# Designing a helical minibinder against a TPR region protein

The target was a MalT-like TPR region domain-containing protein from the fungal group leotiomyceta, and the sequence used may be just one of its domains. Its site was mostly helical, with one patch near the N-terminus and another toward the C-terminus. All structures and binding outcomes described here were computed, and none was measured.

Target sequence: MALGPKHTSTLFIVNNLGNFYANQGKLAEAEAMYSRVLQGYKMAIGPELLYSYIPALNTMFAFGDLFSRTDHKDMAKVIYIRALSGYTTV

Starting binder, a 93-residue chain with four helices: SDEKFSAIKGILKAFLANALEYPEGDESVSEAEFILKALLELLKKHGIDIDDLDELFEDVLDEEFEDFESEISDYVKRQKRRVEAKIDEIDKQ

The predicted pose of the binder on its target:
């Protein structure tokens, strides 16, 4: 089962740096961090496992919040639905 | 030395505990921010690359969370409900 942060813990820390920037209103920096995290997980575990890997789903959720805050609600919904599908399957 | 890794391990335990307790974001962010800054300062002090922490974090999970799978299951259920609420908020707009 693709569980927990034990696969790539440093990207979990980078994700939380993204959350830090987002709460400061540094939305471009937050976006850069979330993109880095998702690419890092994709490289580490492959694209097929990405959408069943809980830490990646958490980043997608945070990315959705960022899209929603920047008035990109269609993109926010797309990524939220992707994350929901993943959380439902794990 | 063992003492620098023990201090880093302690901070990682606090970071994980905070992440599991406050998955919803904003209220946990200031505590997570403090913990993250302390970690980065400690890594800089000892010349440790953040990318080298995977094994140590894995040790934290093994040592502190015997029932980690149960905690993860509850965490996932909370995240699922939270993302469902976000989708519903968008659909109401």
């Amino acid at each position: 089962m693709a569980l927990g942060p034990k696969h790539t813990s440093t990207l979990f820390i980078v994700n939380n740096l993204g959350n830090f920037y987002a709460n400061q209103g540094k939305l471009a920096e937050a976006e850069a961090m979330y993109s880095r995290v998702l690419q890092g997980y994709k490289m580490a575990i492959g694209p097929e496992l990405l959408y069943s890997y809980i830490p990646a789903l958490n980043t997608m959720f945070a990315f959705g919040d960022l899209f929603s805050r920047t008035d990109h609600k269609d993109m926010a919904k797309v990524i939220y639905i992707r994350a929901l599908s993943g959380y439902t399957t794990v | 030395s063992d003492e620098k890794f023990s201090a880093i391990k302690g901070i990682l335990k606090a970071f994980l505990a905070n992440a599991l307790e406050y998955p919803e974001g904003d209220e946990s962010v200031s505590e997570a921010e403090f913990i993250l800054k302390a970690l980065l300062e400690l890594l800089k002090k000892h010349g440790i690359d953040i990318d080298d922490l995977d094994e140590l974090f894995e040790d934290v999970l093994d040592e502190e969370f015997e029932d980690f799978e149960s905690e993860i299951s509850d965490y996932v259920k909370r995240q699922k409900r939270r993302v469902e609420a976000k989708i519903d908020e968008i659909d109401k707009q």

Each trial altered the binder and was compared with the best design so far. Contact partners belong to the target unless stated otherwise.

## The fourth helix and its neighbours

The first trial put asparagine in place of Asp51, which grazed the target's Thr10 from helix 3, and valine in place of Arg82, which lay against the target's Phe61 from helix 4. The pair was predicted to be tolerated, with no real change, and was not kept. Asn51 brushed His7 and Thr10, while Val82 still reached Phe61, suggesting that this contact did not require a charge.

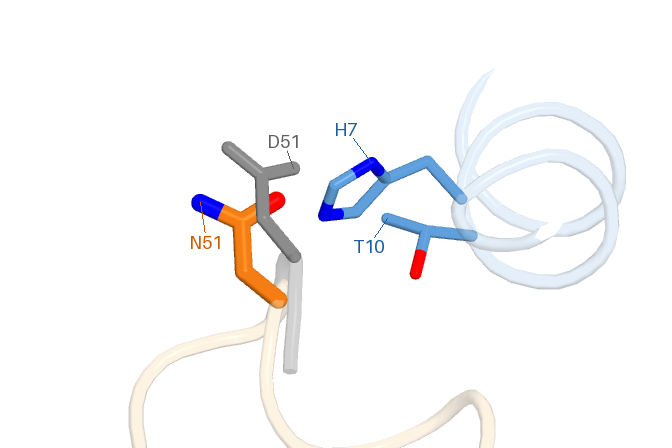
Asparagine in place of Asp51 near the target's His7 and Thr10, with the old side chain gray, the new one orange and target residues blue. Here and below, any dashes link polar atoms that lie close in one sampled model; the discussion ignores those that don't recur across predictions.

Next came tryptophan in place of both Val83 and Ile90 in helix 4. Val83 sat among the target's Phe61, Tyr80, Leu84 and Tyr87, and Ile90 against Ala76, Lys77 and Tyr80. The result was a far poorer predicted binder, with no reliable placement on the target. Either large ring may have overfilled its space.

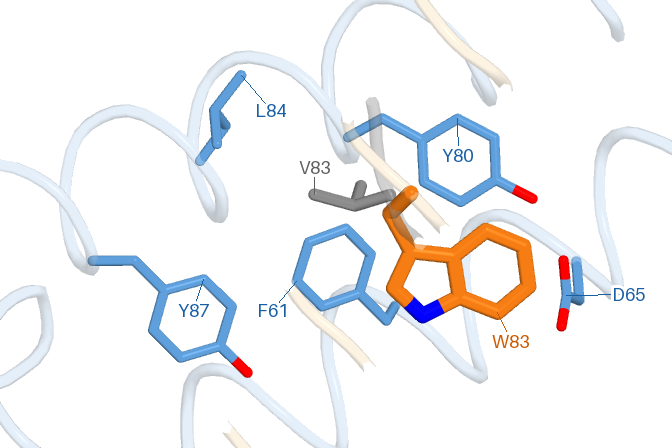
Tryptophan in place of Val83, with the target's Phe61, Asp65, Tyr80, Leu84 and Tyr87.

Alanine in place of Leu36, which met the target's Leu17 from helix 2, was combined with asparagine in place of Ile87, which met Tyr80, Ile81 and Leu84. This was predicted to be severely damaging, and the binding arrangement became uncertain. Both replacements removed nonpolar surface, so either could have been responsible.

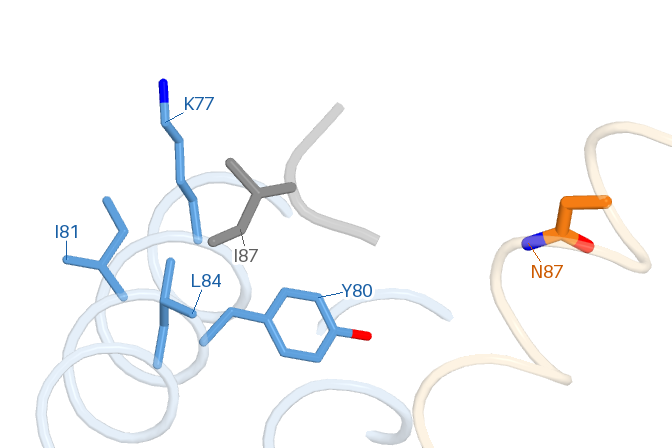
Asparagine in place of Ile87, overlaid on the earlier pose beside the target's Lys77, Tyr80, Ile81 and Leu84.

## The loop after the first helix

Proline was tried in place of Glu24, a loop residue without a consistent partner on the target. It was predicted to strengthen binding and was carried forward. Pro24 had no regular partner either, but the binder's Tyr22 now reached Asn19, Phe61 and Ala62. Proline restricts the backbone and may have held the loop in a useful shape.

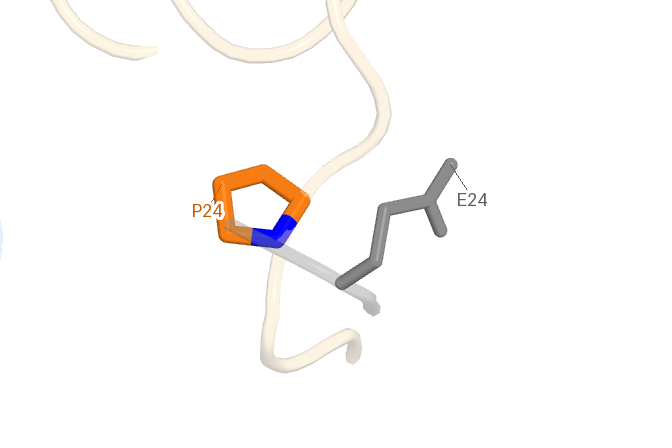
Proline in place of Glu24, with no target residue close enough to be drawn.

The following trial placed glutamine in place of Pro23, which touched the target's Phe61, and asparagine in place of Phe57, which covered Ser9, Thr10, Phe12 and Ile13 from helix 3. Predicted binding weakened, and the variant was set aside. The binder shifted, and neither new residue held a contact. A looser loop or the loss of a nonpolar ring could explain this.

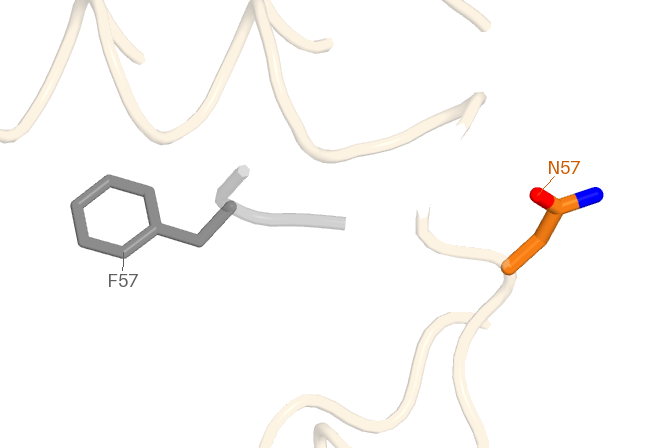
Asparagine in place of Phe57, with the old binder overlaid on the new pose and no target residue within drawing range.

## Contacts with both patches

Glutamine in place of Leu53, which only skimmed the target's Ile13, accompanied phenylalanine in place of Ile87, then touching Lys77, Tyr80, Ile81 and Leu84. Together they were predicted to be highly damaging, leaving no dependable model of the complex. Position 87 may need isoleucine's size as well as its nonpolar character, although neither replacement there was tested alone.

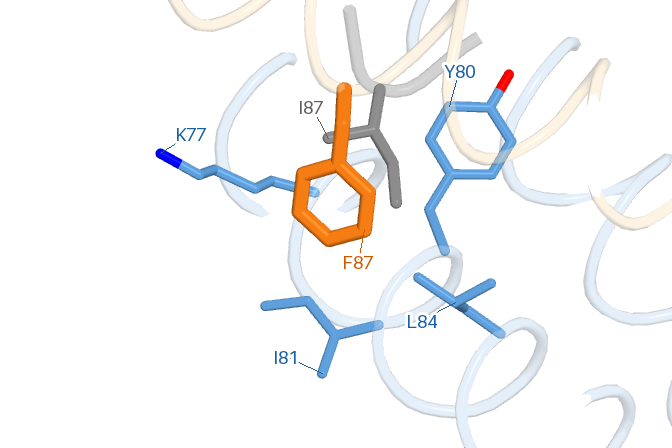
Phenylalanine in place of Ile87, with the target's Lys77, Tyr80, Ile81 and Leu84.

Two conservative replacements followed: isoleucine in place of Leu16 in helix 1, and arginine in place of Lys86 in helix 4. Leu16 had no lasting target contact, whereas Lys86 lay against Phe61 and Tyr80 and formed a salt bridge with Asp65. The pair was predicted to be advantageous, and both were retained. Ile16 reached Phe12, and Arg86 preserved the lysine's contacts. The binder's Pro24 also met Asn58 and Ala62 as its Tyr22 withdrew. The added packing or arginine's broader charged group may have helped.

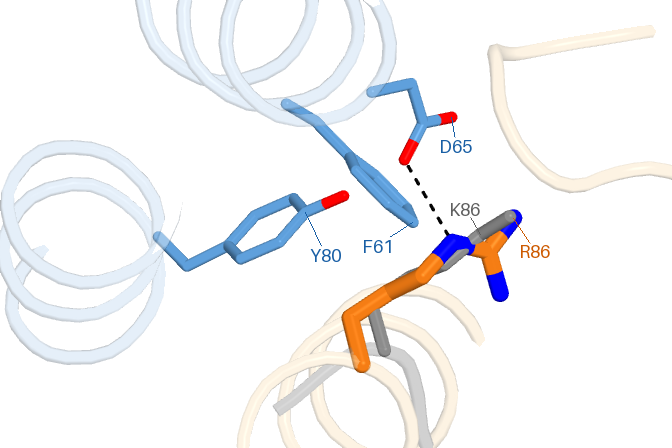
Arginine in place of Lys86, with the target's Phe61, Asp65 and Tyr80.

## The target's N-terminal patch

Glutamate in place of Phe15, which rested on the target's Ile13 and Asn16 from helix 1, was paired with asparagine in place of Asp51, now salt-bridged to the target's Arg36. Predicted binding fell sharply, and no trustworthy pose emerged. Burying a charge against Ile13 was the likelier cause, since Asn51 had been tolerated earlier, but losing the salt bridge may also have mattered.

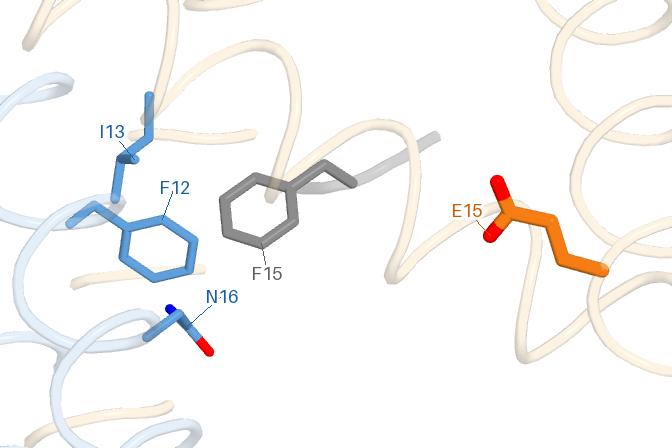
Glutamate in place of Phe15, overlaid on the earlier pose beside the target's Phe12, Ile13 and Asn16.

Another trial introduced lysine in place of Ser28, a loop residue with no regular partner, and phenylalanine in place of Leu61, which touched the target's Ser9 from helix 3. This better predicted binder became the best design so far. Lys28 stayed free, while the binder's new Phe61 spread across Thr8, Ser9 and Phe12. The wider ring plausibly filled this surface better, though its effect was not isolated.

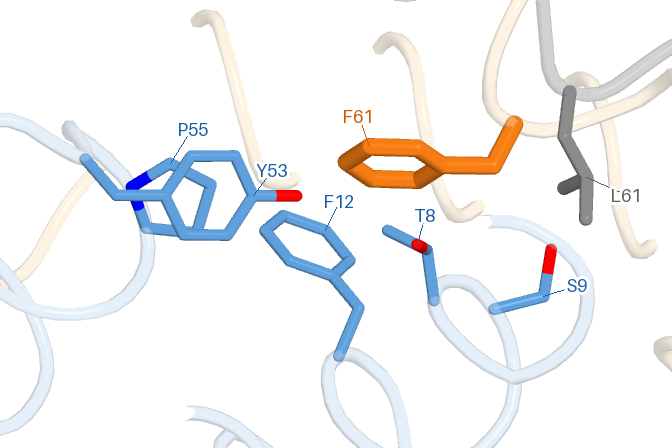
Phenylalanine in place of Leu61, with the target's Thr8, Ser9, Phe12, Tyr53 and Pro55.

Lysine then went in place of Leu39, which met the target's Ile13, and alanine in place of Asp54. From helix 3, this aspartate hydrogen-bonded to the target's backbone from His7 to Thr10, and to the Ser9 and Thr10 side chains. The combination was predicted to weaken binding greatly. Lys39 lost its contact, and Ala54 only grazed Ser9 and Thr10. A carboxylate suits the exposed amide groups at the start of a helix, and alanine probably could not substitute, though the lysine may have shared the blame.

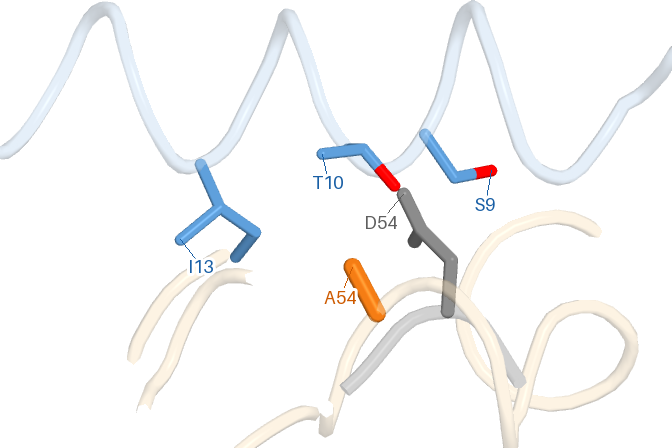
Alanine in place of Asp54, with the old binder overlaid on the new pose near the target's Ser9, Thr10 and Ile13.

## The target's C-terminal patch

One trial combined isoleucine in place of Leu20, tryptophan in place of Tyr75 and glutamine in place of Val83. Leu20 touched the target's Phe12, Tyr75 touched Ile54 and hydrogen-bonded to Asn58, and Val83 met Tyr80, Leu84 and Tyr87. The variant was a much poorer predicted binder and could not be positioned with confidence. A polar amide among nonpolar neighbours at position 83 was one plausible cause.

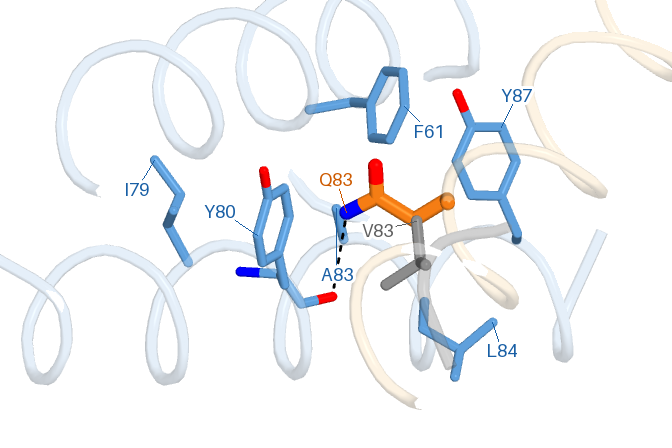
Glutamine in place of Val83, with the target's Phe61, Ile79, Tyr80, Ala83, Leu84 and Tyr87.

Tryptophan in place of Tyr75 returned, alongside arginine in place of Glu84, which touched the target's Leu84, and lysine in place of Arg86, the partner of Asp65. These were predicted to be damaging and were dropped. Trp75 lay against Ile54, Asn58 and Tyr87 but lacked tyrosine's hydrogen bond. Arg84 made only marginal contact, and Lys86 kept the salt bridge. Several small losses may have added up.

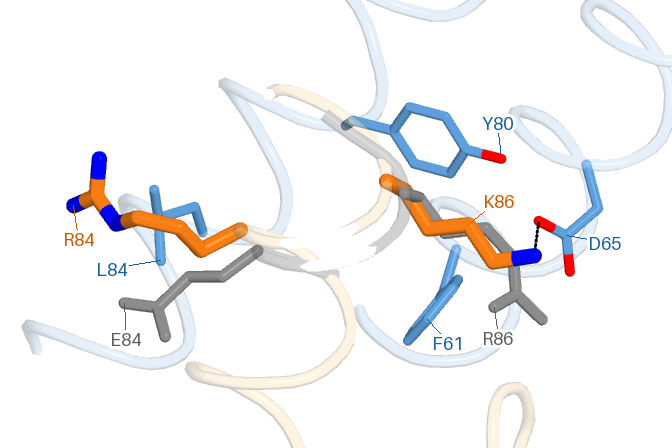
Lysine in place of Arg86 and arginine in place of Glu84, with the target's Phe61, Asp65, Tyr80 and Leu84.

## The first and second helices

Lysine in place of Glu33 was tested with methionine in place of Leu53 and aspartate in place of Glu84. From helix 2, Glu33 lay against the target's Phe20 and hydrogen-bonded to Asn23. Leu53 brushed Thr10 and Ile13, and Glu84 touched Leu84. A large loss of predicted binding followed. The binder moved, and of the new residues only Asp84 kept its contact. Removing the hydrogen bond at position 33 may have unseated helix 2.

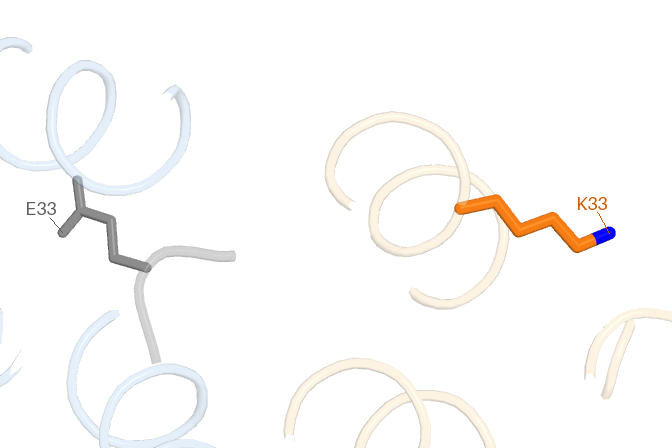
Lysine in place of Glu33, with the old binder overlaid on the new pose and no target residue near enough to show.

Leucine in place of Phe15, then touching the target's Phe12, Ile13 and Asn16, was tried alone. It was predicted to weaken binding, so phenylalanine stayed. Leu15 kept Phe12 and Asn16 but missed Ile13. Taken with the glutamate trial, this suggested a need for both nonpolar character and reach.

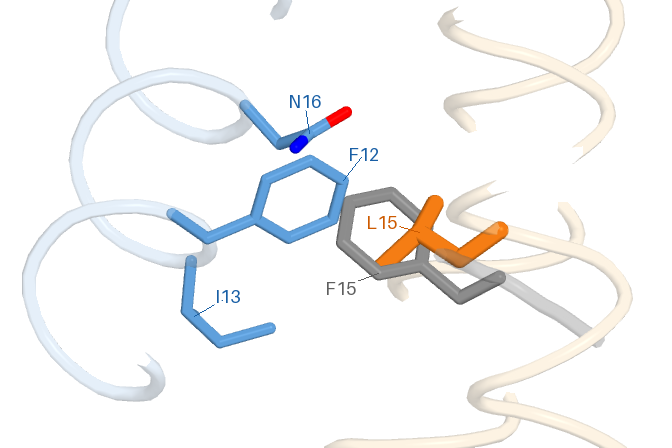
Leucine in place of Phe15, with the target's Phe12, Ile13 and Asn16.

## Positions across the binding face

The next replacements were phenylalanine in place of Val29, isoleucine in place of Phe57 and leucine in place of Val83. The first two old residues had no consistent target contact at this stage, while Val83 met Tyr80, Leu84 and Tyr87. The set was predicted to be advantageous and was carried forward. Phe29 reached Asn19, Ile57 met Ser9 and Ile13, and Leu83 added Phe61 and Ala83 to valine's partners. Leucine may have filled the space without tryptophan's bulk or glutamine's polarity, but the credit could not be divided.

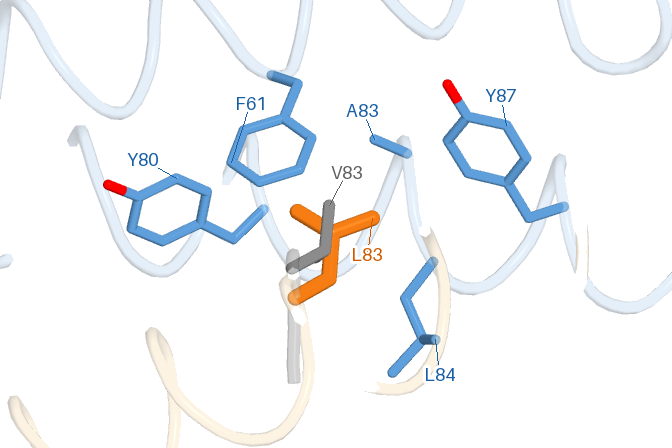
Leucine in place of Val83, with the target's Phe61, Tyr80, Ala83, Leu84 and Tyr87.

Leucine was then put in place of Asp54, which by now only brushed the target's Thr10. This single replacement was predicted to be severely damaging. Leu54 did settle against Thr10, and the binder's Gln79 lost a hydrogen bond to Asn58. The contacts did not explain so large an effect, although the alanine trial also hinted that a carboxylate was preferred here.

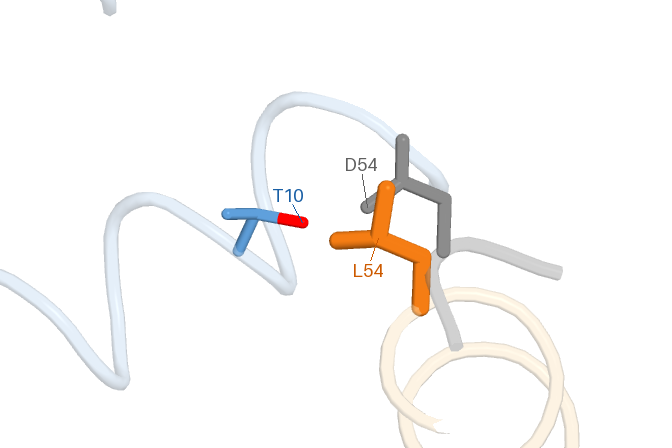
Leucine in place of Asp54, beside the target's Thr10.

Methionine in place of Glu33 altered the residue lying against the target's Phe20 and hydrogen-bonded to Asn23. The variant was a far poorer predicted binder. Met33 held no contact, the binder shifted, and its Phe15 and Ile16 lost their partners. Since the lysine variant had moved similarly, glutamate probably helped to fix the binder's orientation.

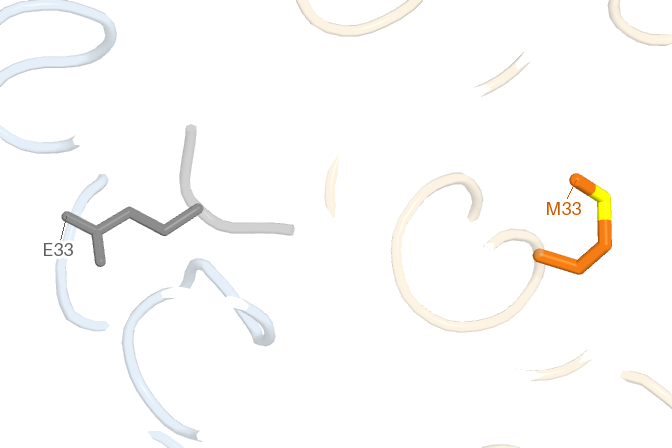
Methionine in place of Glu33, with the old binder overlaid on the new pose and no target residue close enough to appear.

Lysine was introduced in place of both Ser30, which had no regular partner from helix 2, and Ile72, which touched the target's Ile54 from helix 4. The pair was predicted to strengthen binding and was kept. Lys30 reached Asn23, and Lys72 maintained the Ile54 contact. Lysine's long hydrocarbon stem can pack while its charge stays in water, which may have suited both positions.

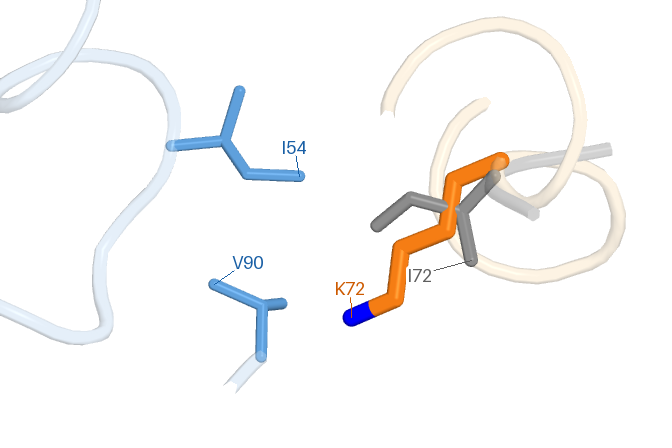
Lysine in place of Ile72, with the target's Ile54 and Val90.

## What the target favors

That last variant was the best overall, a far better predicted binder than the start, with a confidently modelled interface. It carried Ile16, Pro24, Lys28, Phe29, Lys30, Ile57, Phe61, Lys72, Leu83 and Arg86.

Final sequence: SDEKFSAIKGILKAFIANALEYPPGDEKFKEAEFILKALLELLKKHGIDIDDLDELIEDVFDEEFEDFESEKSDYVKRQKRRLEARIDEIDKQ

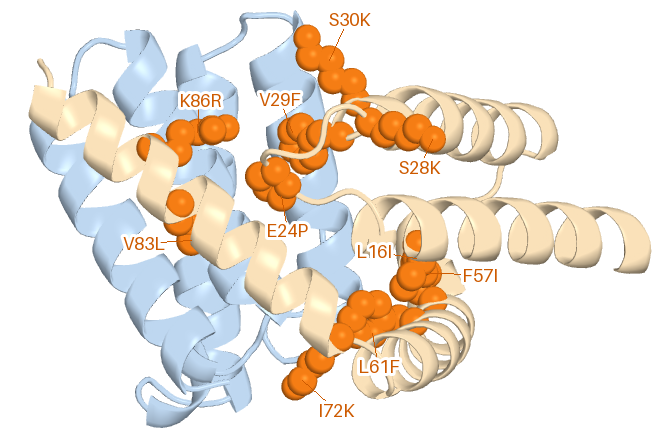
The final complex, with the target pale blue, the binder pale orange and side chains that differ from the start as orange spheres.

At the N-terminal patch, the predictions favored nonpolar cover for the target's Phe12 and Ile13, supplied by the binder's Phe15, Ile16, Ile57 and Phe61. Single replacements gave the clearest support for keeping the binder's Phe15, its Glu33 opposite the target's Asn23, its Asp54 near the target's Thr10, and proline at loop position 24.

At the C-terminal patch, they favored medium-sized aliphatic residues at binder positions 83, 87 and 90, around the target's Tyr80. They also favored tyrosine at 75, bonded to the target's Asn58, and a positive residue at 86, preferably arginine, facing the target's Asp65. These preferences were less certain because they came from combined replacements.

The predictions argued against bulky rings at binder positions 83, 87 and 90, polar or charged residues at 15, 39, 57, 83 and 87, and giving up the carboxylate at 33 or 54.